Tuning a minibinder against a DUF3168 domain-containing protein

The target is a DUF3168 domain-containing protein from Sphingomonadaceae, or possibly one domain of it: MARARHREIRRAALAELKADAPLLAIIPADSIFPQTVPANPAWPLVKTGVLSAVTPVRGACINGAESIFAVHGFTSGVRQGSQLIETAEDHASRIGDAIAVALDGKRLPLEGGGTVRIRWTGAQLLQDAQEAGGYHTVQNFRVRHLS

The starting design is a 66-residue helical minibinder: SEEQMQRILAIFNLMDQIQEVLFETGDEEAIYRLIRELLRYIRNVSDQVLRMVIQFLERVFRELSS

The site spans several target strands and their neighbouring loops. Binder helix 1 runs from a hydrophobic patch around target V37, W43 and F74, past target K47, to target V50 and S52. Binder helix 3 and the loop before it meet the target stretch from L125 to A129. All structures and effects on binding described here are computed, not measured. Substitutions always refer to the binder, and each mutant is compared with the parent, the best design up to that point.

1. Q48T is predicted to bind worse than the starting design. In helix 3, Q48 hydrogen-bonds to the backbone of target L125 and Q127 and rests against L126. With threonine, the binder cannot be placed reliably. A plausible reason is that this short, branched side chain cannot reach the backbone groups that glutamine does.

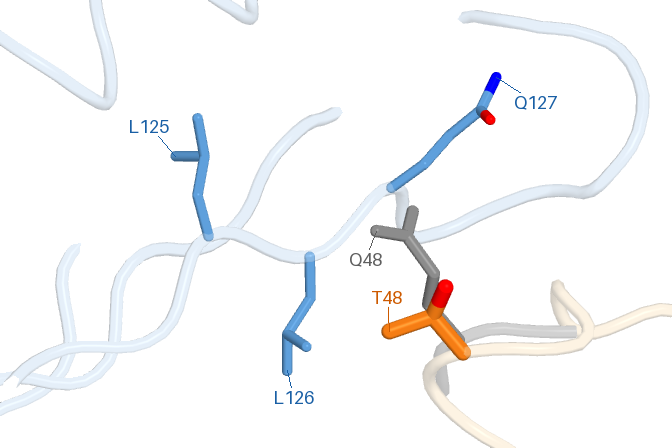
Q48T beside target L125, L126 and Q127, with the old side chain in gray, the new one in orange and target residues in blue. In every panel, a dashed line is a polar contact in that particular model; some don't hold up in repeat predictions, and the text doesn't count them.

2. Q6R, in helix 1, is expected to help. Q6 only grazes the target loop carrying N40, P41 and W43, whereas R6 forms a hydrogen bond to N40. Arginine's greater reach and hydrogen-bond donors probably suit this polar spot. The mutant becomes the parent.

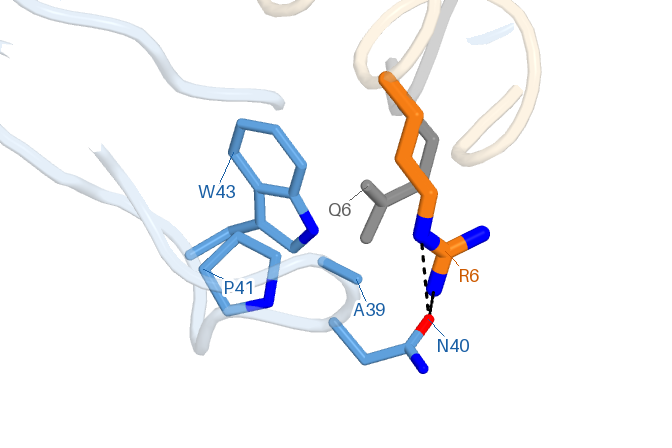
Q6R with target A39, N40, P41 and W43.

3. F12L leaves predicted binding about the same. Midway along helix 1, F12 lies against target H72 and H136, while L12 keeps H72 and trades H136 for K47 and F74. Elsewhere, binder L9, N13 and M15 gain contacts and Q4, I8 and Q48 lose some. These shifts may cancel out, and the parent keeps F12.

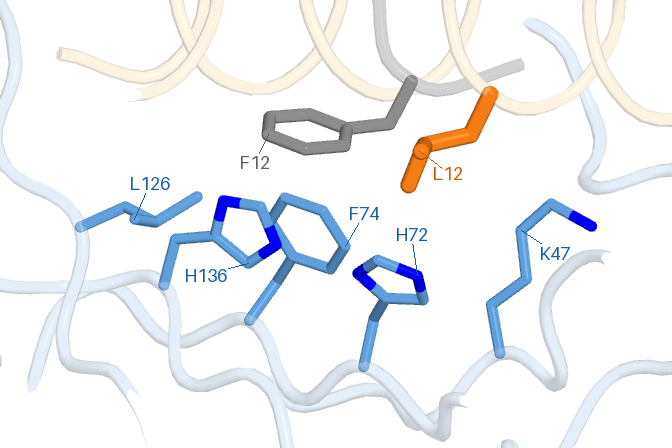
F12L among target K47, H72, F74, L126 and H136.

4. Q19M is expected to make little difference and is not adopted. Q19, in helix 1, touches target V50 and S52, and methionine retains only V50. A side chain of similar length can apparently stand in for glutamine without the S52 contact.

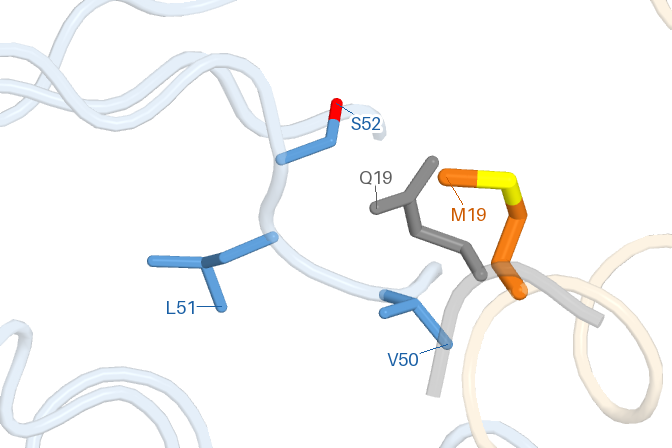
Q19M next to target V50, L51 and S52.

5. Together, Q19N and F23K are expected to hurt. The shorter N19 loses target S52 and hardly reaches V50. Further along helix 1, K23 replaces the ring's packing against target H6 and V54 with hydrogen bonds to H6 and the L51 backbone. Binder M5 also loses target T75. The new bonds seem not to repay the lost packing, though neither substitution can be blamed alone.

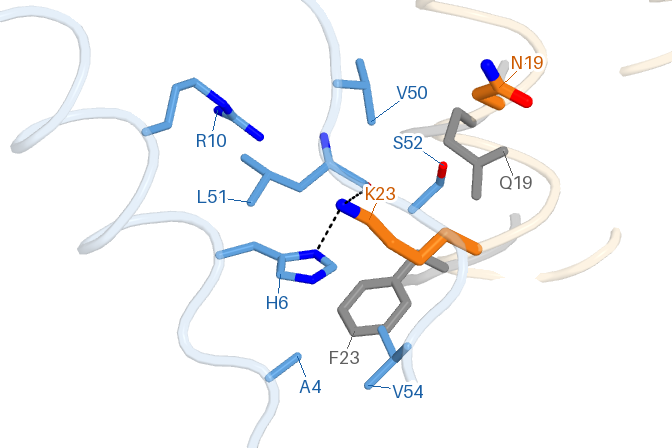
Q19N and F23K with target residues including H6, V50, L51, S52 and V54.

6. The mutant carrying L9F and F23Y is predicted to bind far worse. In the parent, L9 of helix 1 nestles among target V37, W43, K47 and F74, and F23 leans on target H6 and V54. The mutant yields no trustworthy bound arrangement to compare. A rigid ring may crowd the space that leucine fills, but the added hydroxyl at position 23 could also contribute.

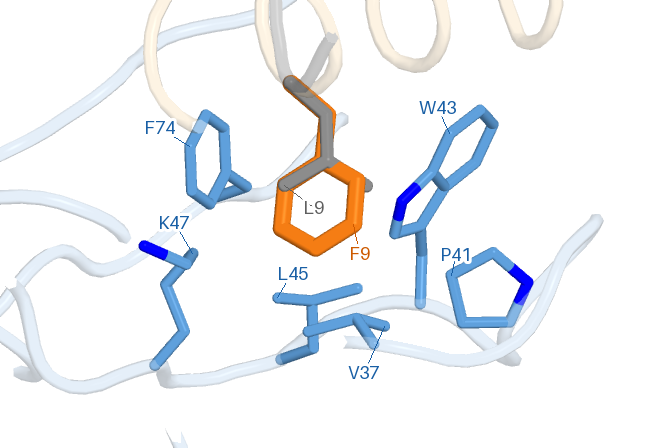
L9F among target V37, P41, W43, L45, K47 and F74.

7. With M52R, in helix 3, predicted binding is essentially unchanged. Methionine sits against target L126, while arginine hydrogen-bonds to target Q124 and touches V138. Its long aliphatic stem may replace some of methionine's packing while its tip finds a polar partner. M52 stays.

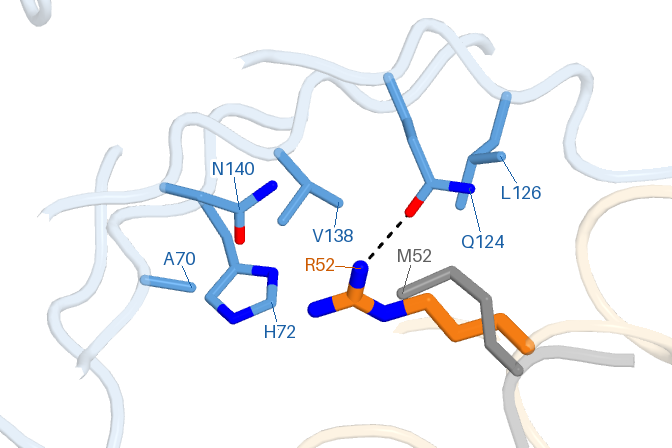
M52R near target H72, Q124, L126 and V138.

8. Q19T is predicted to bind worse. Threonine keeps target V50 but not S52, while binder L9 picks up target L45 and binder M5 loses target T75. Methionine gave up S52 without a penalty, so that loss alone is an unlikely explanation. Threonine's short, β-branched side chain, which is less comfortable in a helix, is a likelier cause.

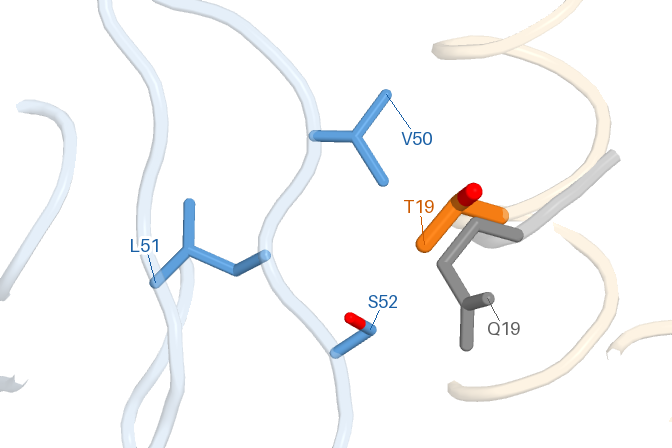
Q19T beside target V50, L51 and S52.

9. Combining Q19I with E20D is expected to hurt. In the parent, Q19 contacts target V50 and S52, and E20 hydrogen-bonds to target Q35. How the mutant sits on the target is uncertain. Isoleucine introduces β-branching, and aspartate is shorter than glutamate and a poorer helix former, so either could be responsible.

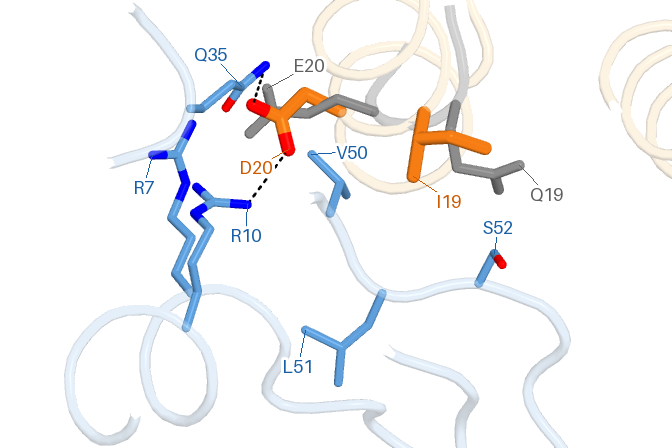
Q19I and E20D with target R7, R10, Q35, V50, L51 and S52.

10. Combining F23N with N44G is expected to help. N23 gives up packing against target H6 and V54 for a hydrogen bond to the target L51 backbone. In the loop before helix 3, N44 has no lasting contact, but G44 forms a backbone-to-backbone hydrogen bond with target Q130, perhaps because glycine lets the loop bend closer. The share of each substitution is unknown, and both pass into the new parent.

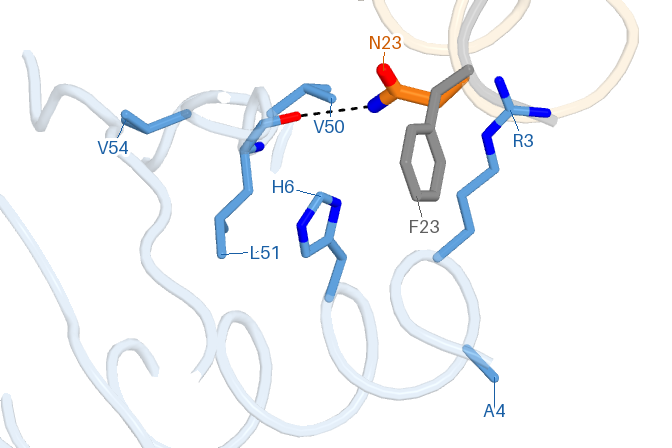
F23N with target R3, A4, H6, V50, L51 and V54.

11. N13P is predicted to bind worse. N13 brushes target Q35, V37 and K47. Proline settles against K47, but binder E2 loses target W43 and binder M5 loses target T75 and S76. Proline lacks the backbone NH that a helix needs, so it probably distorts helix 1 and shifts its first turns.

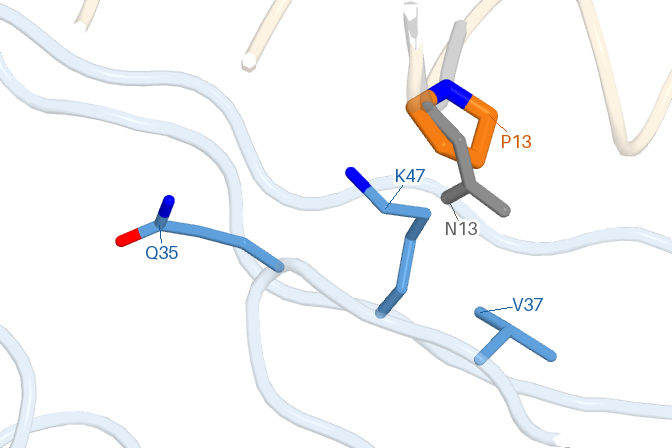
N13P near target Q35, V37 and K47.

12. The pair E2Q and I8K, both in helix 1, is expected to hurt. Locally the contacts look richer: Q2 adds a hydrogen bond to target W43, and K8 forms a salt bridge with target D128, which I8 simply rests on, while also touching F74 and H136. However, binder G44 and S46 lose hydrogen bonds to the backbone of target Q130 and Q127, and binder F12 cedes target F74 to M5. The disturbance to the binder's loop may outweigh the local gains.

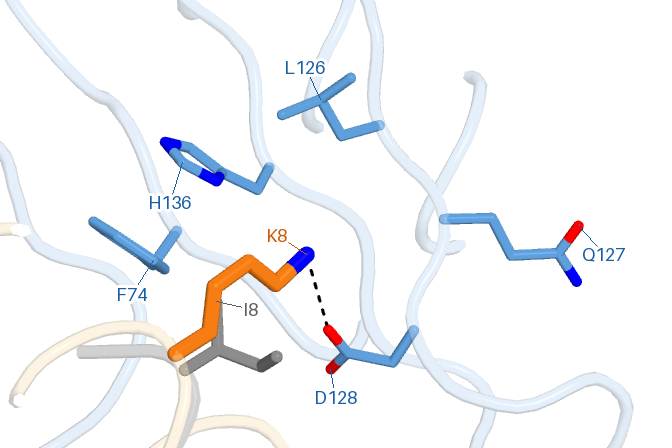
I8K among target F74, L126, Q127, D128 and H136.

13. F12L, now made in the parent carrying N23 and G44, is predicted to bind worse. Leucine again touches target K47, H72 and F74 and loses H136. This time binder G44 and S46 also lose their backbone pairing with target Q130 and D128. The larger ring may help hold the binder where its loop can make those bonds. A substitution that is neutral in one parent can be costly in another.

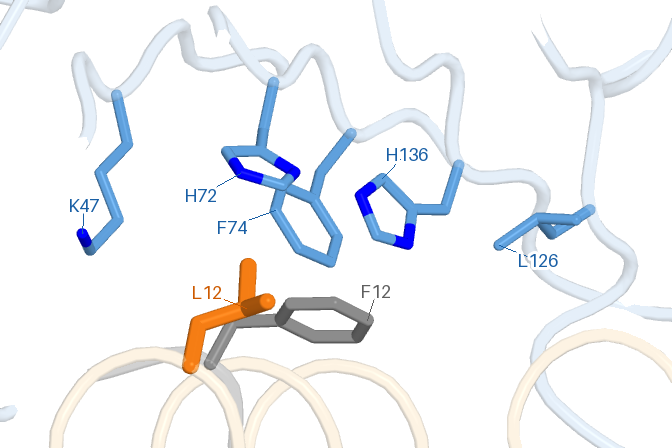
F12L with target K47, H72, F74, L126 and H136.

14. V49F, in helix 3, is expected to hurt severely. Valine fits against target L126 and D128, whereas phenylalanine only skims L126, Q127 and H136. Binder S46 loses its backbone bond with target D128, and binder M52 and D16 lose target V138 and G49, respectively. The ring seems too large for this spot and probably pushes its neighbours away from the target.

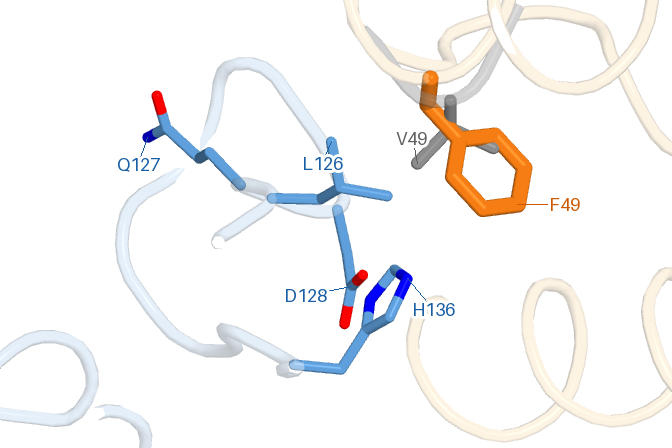
V49F beside target L126, Q127, D128 and H136.

15. The mutant with R6M and Q19E is predicted to bind worse. R6 makes only glancing contact in this parent, and M6 lies against target P41 and W43. E19 keeps glutamine's contacts with target V50 and S52. Nearby, binder D16 loses target G49 and its hydrogen bond to the V50 backbone, and binder E20 loses a salt bridge with target R10. Extra negative charge near D16 and E20 might be unfavorable, though this pair alone cannot establish that.

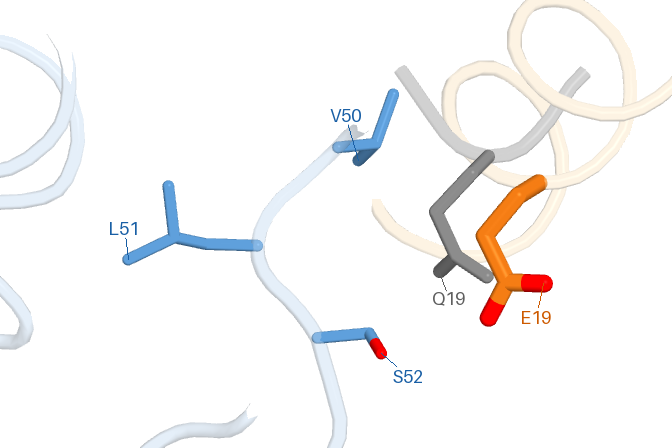
Q19E next to target V50, L51 and S52.

16. R6M alone is predicted to bind about as well as the parent, which keeps R6. Methionine again covers target P41 and W43, while binder E2 loses W43 and the salt bridge from binder E20 again disappears. D16 keeps its contacts. The comparison points to Q19E as the likely liability in the previous mutant and suggests that the E20 salt bridge is dispensable.

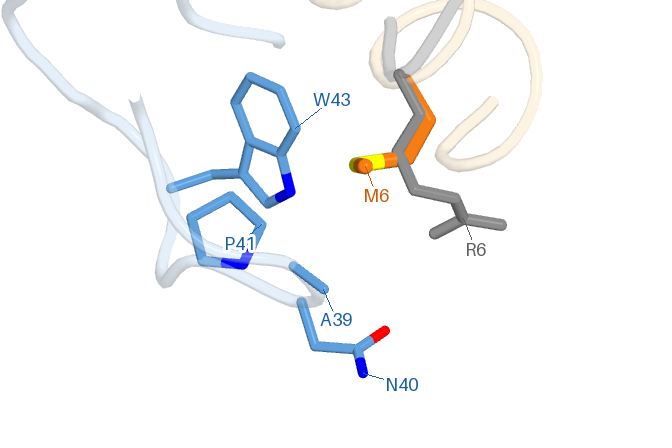
R6M with target A39, N40, P41 and W43.

17. I8V is predicted to bind better and is carried forward. Valine rests on target D128 just as isoleucine does. The gains lie elsewhere, in hydrogen bonds from binder E2 to target W43 and from binder N13 to the target V37 backbone. A slightly smaller side chain may let helix 1 settle more closely.

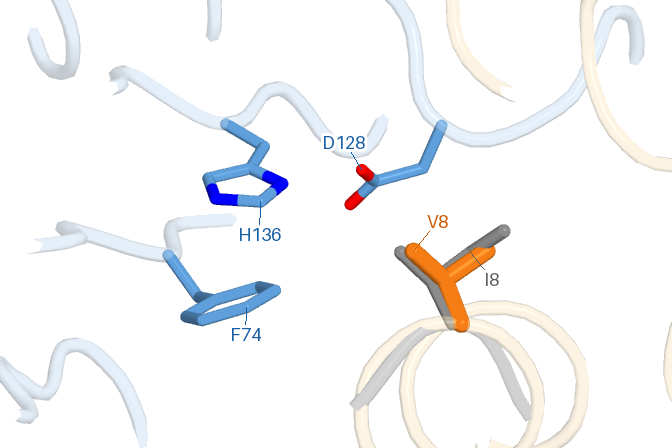
I8V near target F74, D128 and H136.

18. L9N is expected to hurt greatly. Leucine fills the patch formed by target V37, P41, W43 and F74, and with asparagine no dependable complex emerges. A small polar amide is probably a poor match for these nonpolar surfaces, where it would shed water and find few hydrogen-bond partners.

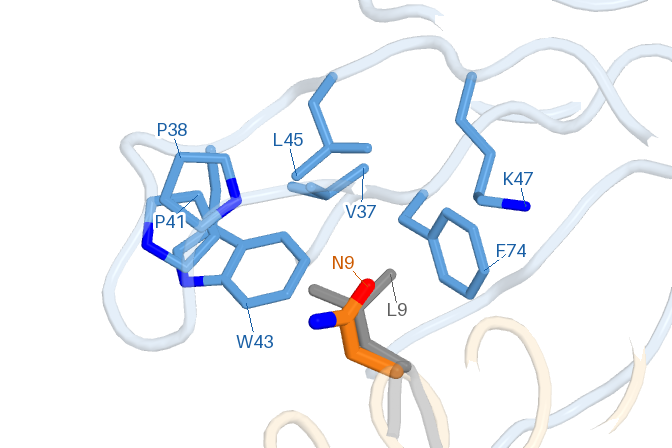
L9N laid onto the parent's pose, with target V37, P38, P41, W43, L45, K47 and F74.

19. L38I, in helix 2, has no clear effect on predicted binding. Neither side chain makes a persistent contact with the target, which fits the neutral result. Binder F12 loses target F74 and binder N13 loses its bond to target V37, and the contacts do not explain why this costs so little. The parent keeps L38.

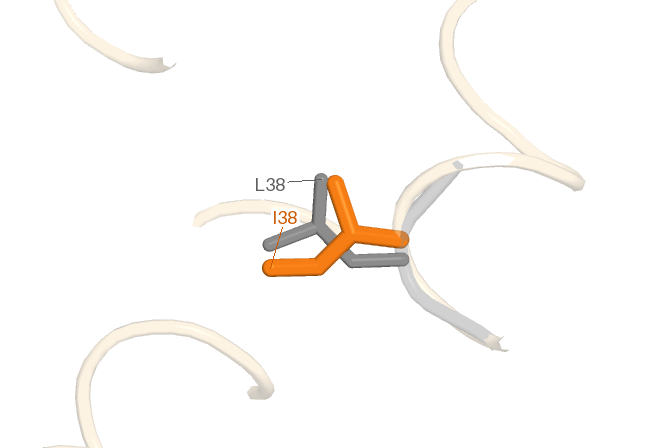
L38I, with no target residue close enough to be drawn.

The best design is the parent established by mutant 17, carrying Q6R, I8V, F23N and N44G. It is predicted to bind far better than the starting design, and its interface is modelled with confidence.

Its sequence is: SEEQMRRVLAIFNLMDQIQEVLNETGDEEAIYRLIRELLRYIRGVSDQVLRMVIQFLERVFRELSS

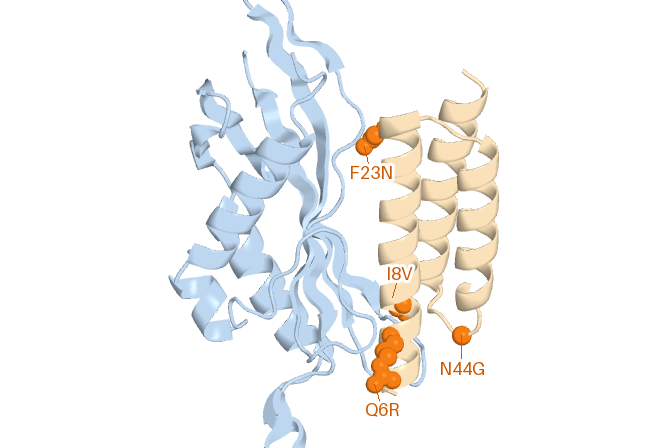
The whole final complex, with the target in pale blue, the binder in pale orange and side chains that differ from the start as orange spheres.

Against this target, the predictions favor a helix 1 with a closely fitted hydrophobic face. Leucine at binder position 9 suits the patch of target V37, P41, W43 and F74, with M5 alongside it. Phenylalanine at position 12 spans target H72, F74 and H136, and leucine there is at best neutral. Compact valines at positions 8 and 49 suit the space around target D128.

Around that core, the predictions favor hydrogen bonds to the target's backbone. Binder S46 and a glutamine at position 48 engage the stretch from target L125 to D128, while binder D16 bonds to target V50 and pairs with the charge of K47. Asparagine at 23 and glycine at 44 are favored as a pair, although only N23 keeps its backbone bond in the final model. Position 19 does best with a long, uncharged side chain such as glutamine or methionine. Positions 6 and 52 each accept arginine or methionine.

The predictions disfavor a polar residue at position 9, a bulky ring at 49, proline at 13, and threonine at 19 or 48, and they probably disfavor an acid at 19. They also argue for judging each substitution across the whole interface, since a new local contact can come with lost backbone hydrogen bonds elsewhere and worse predicted binding.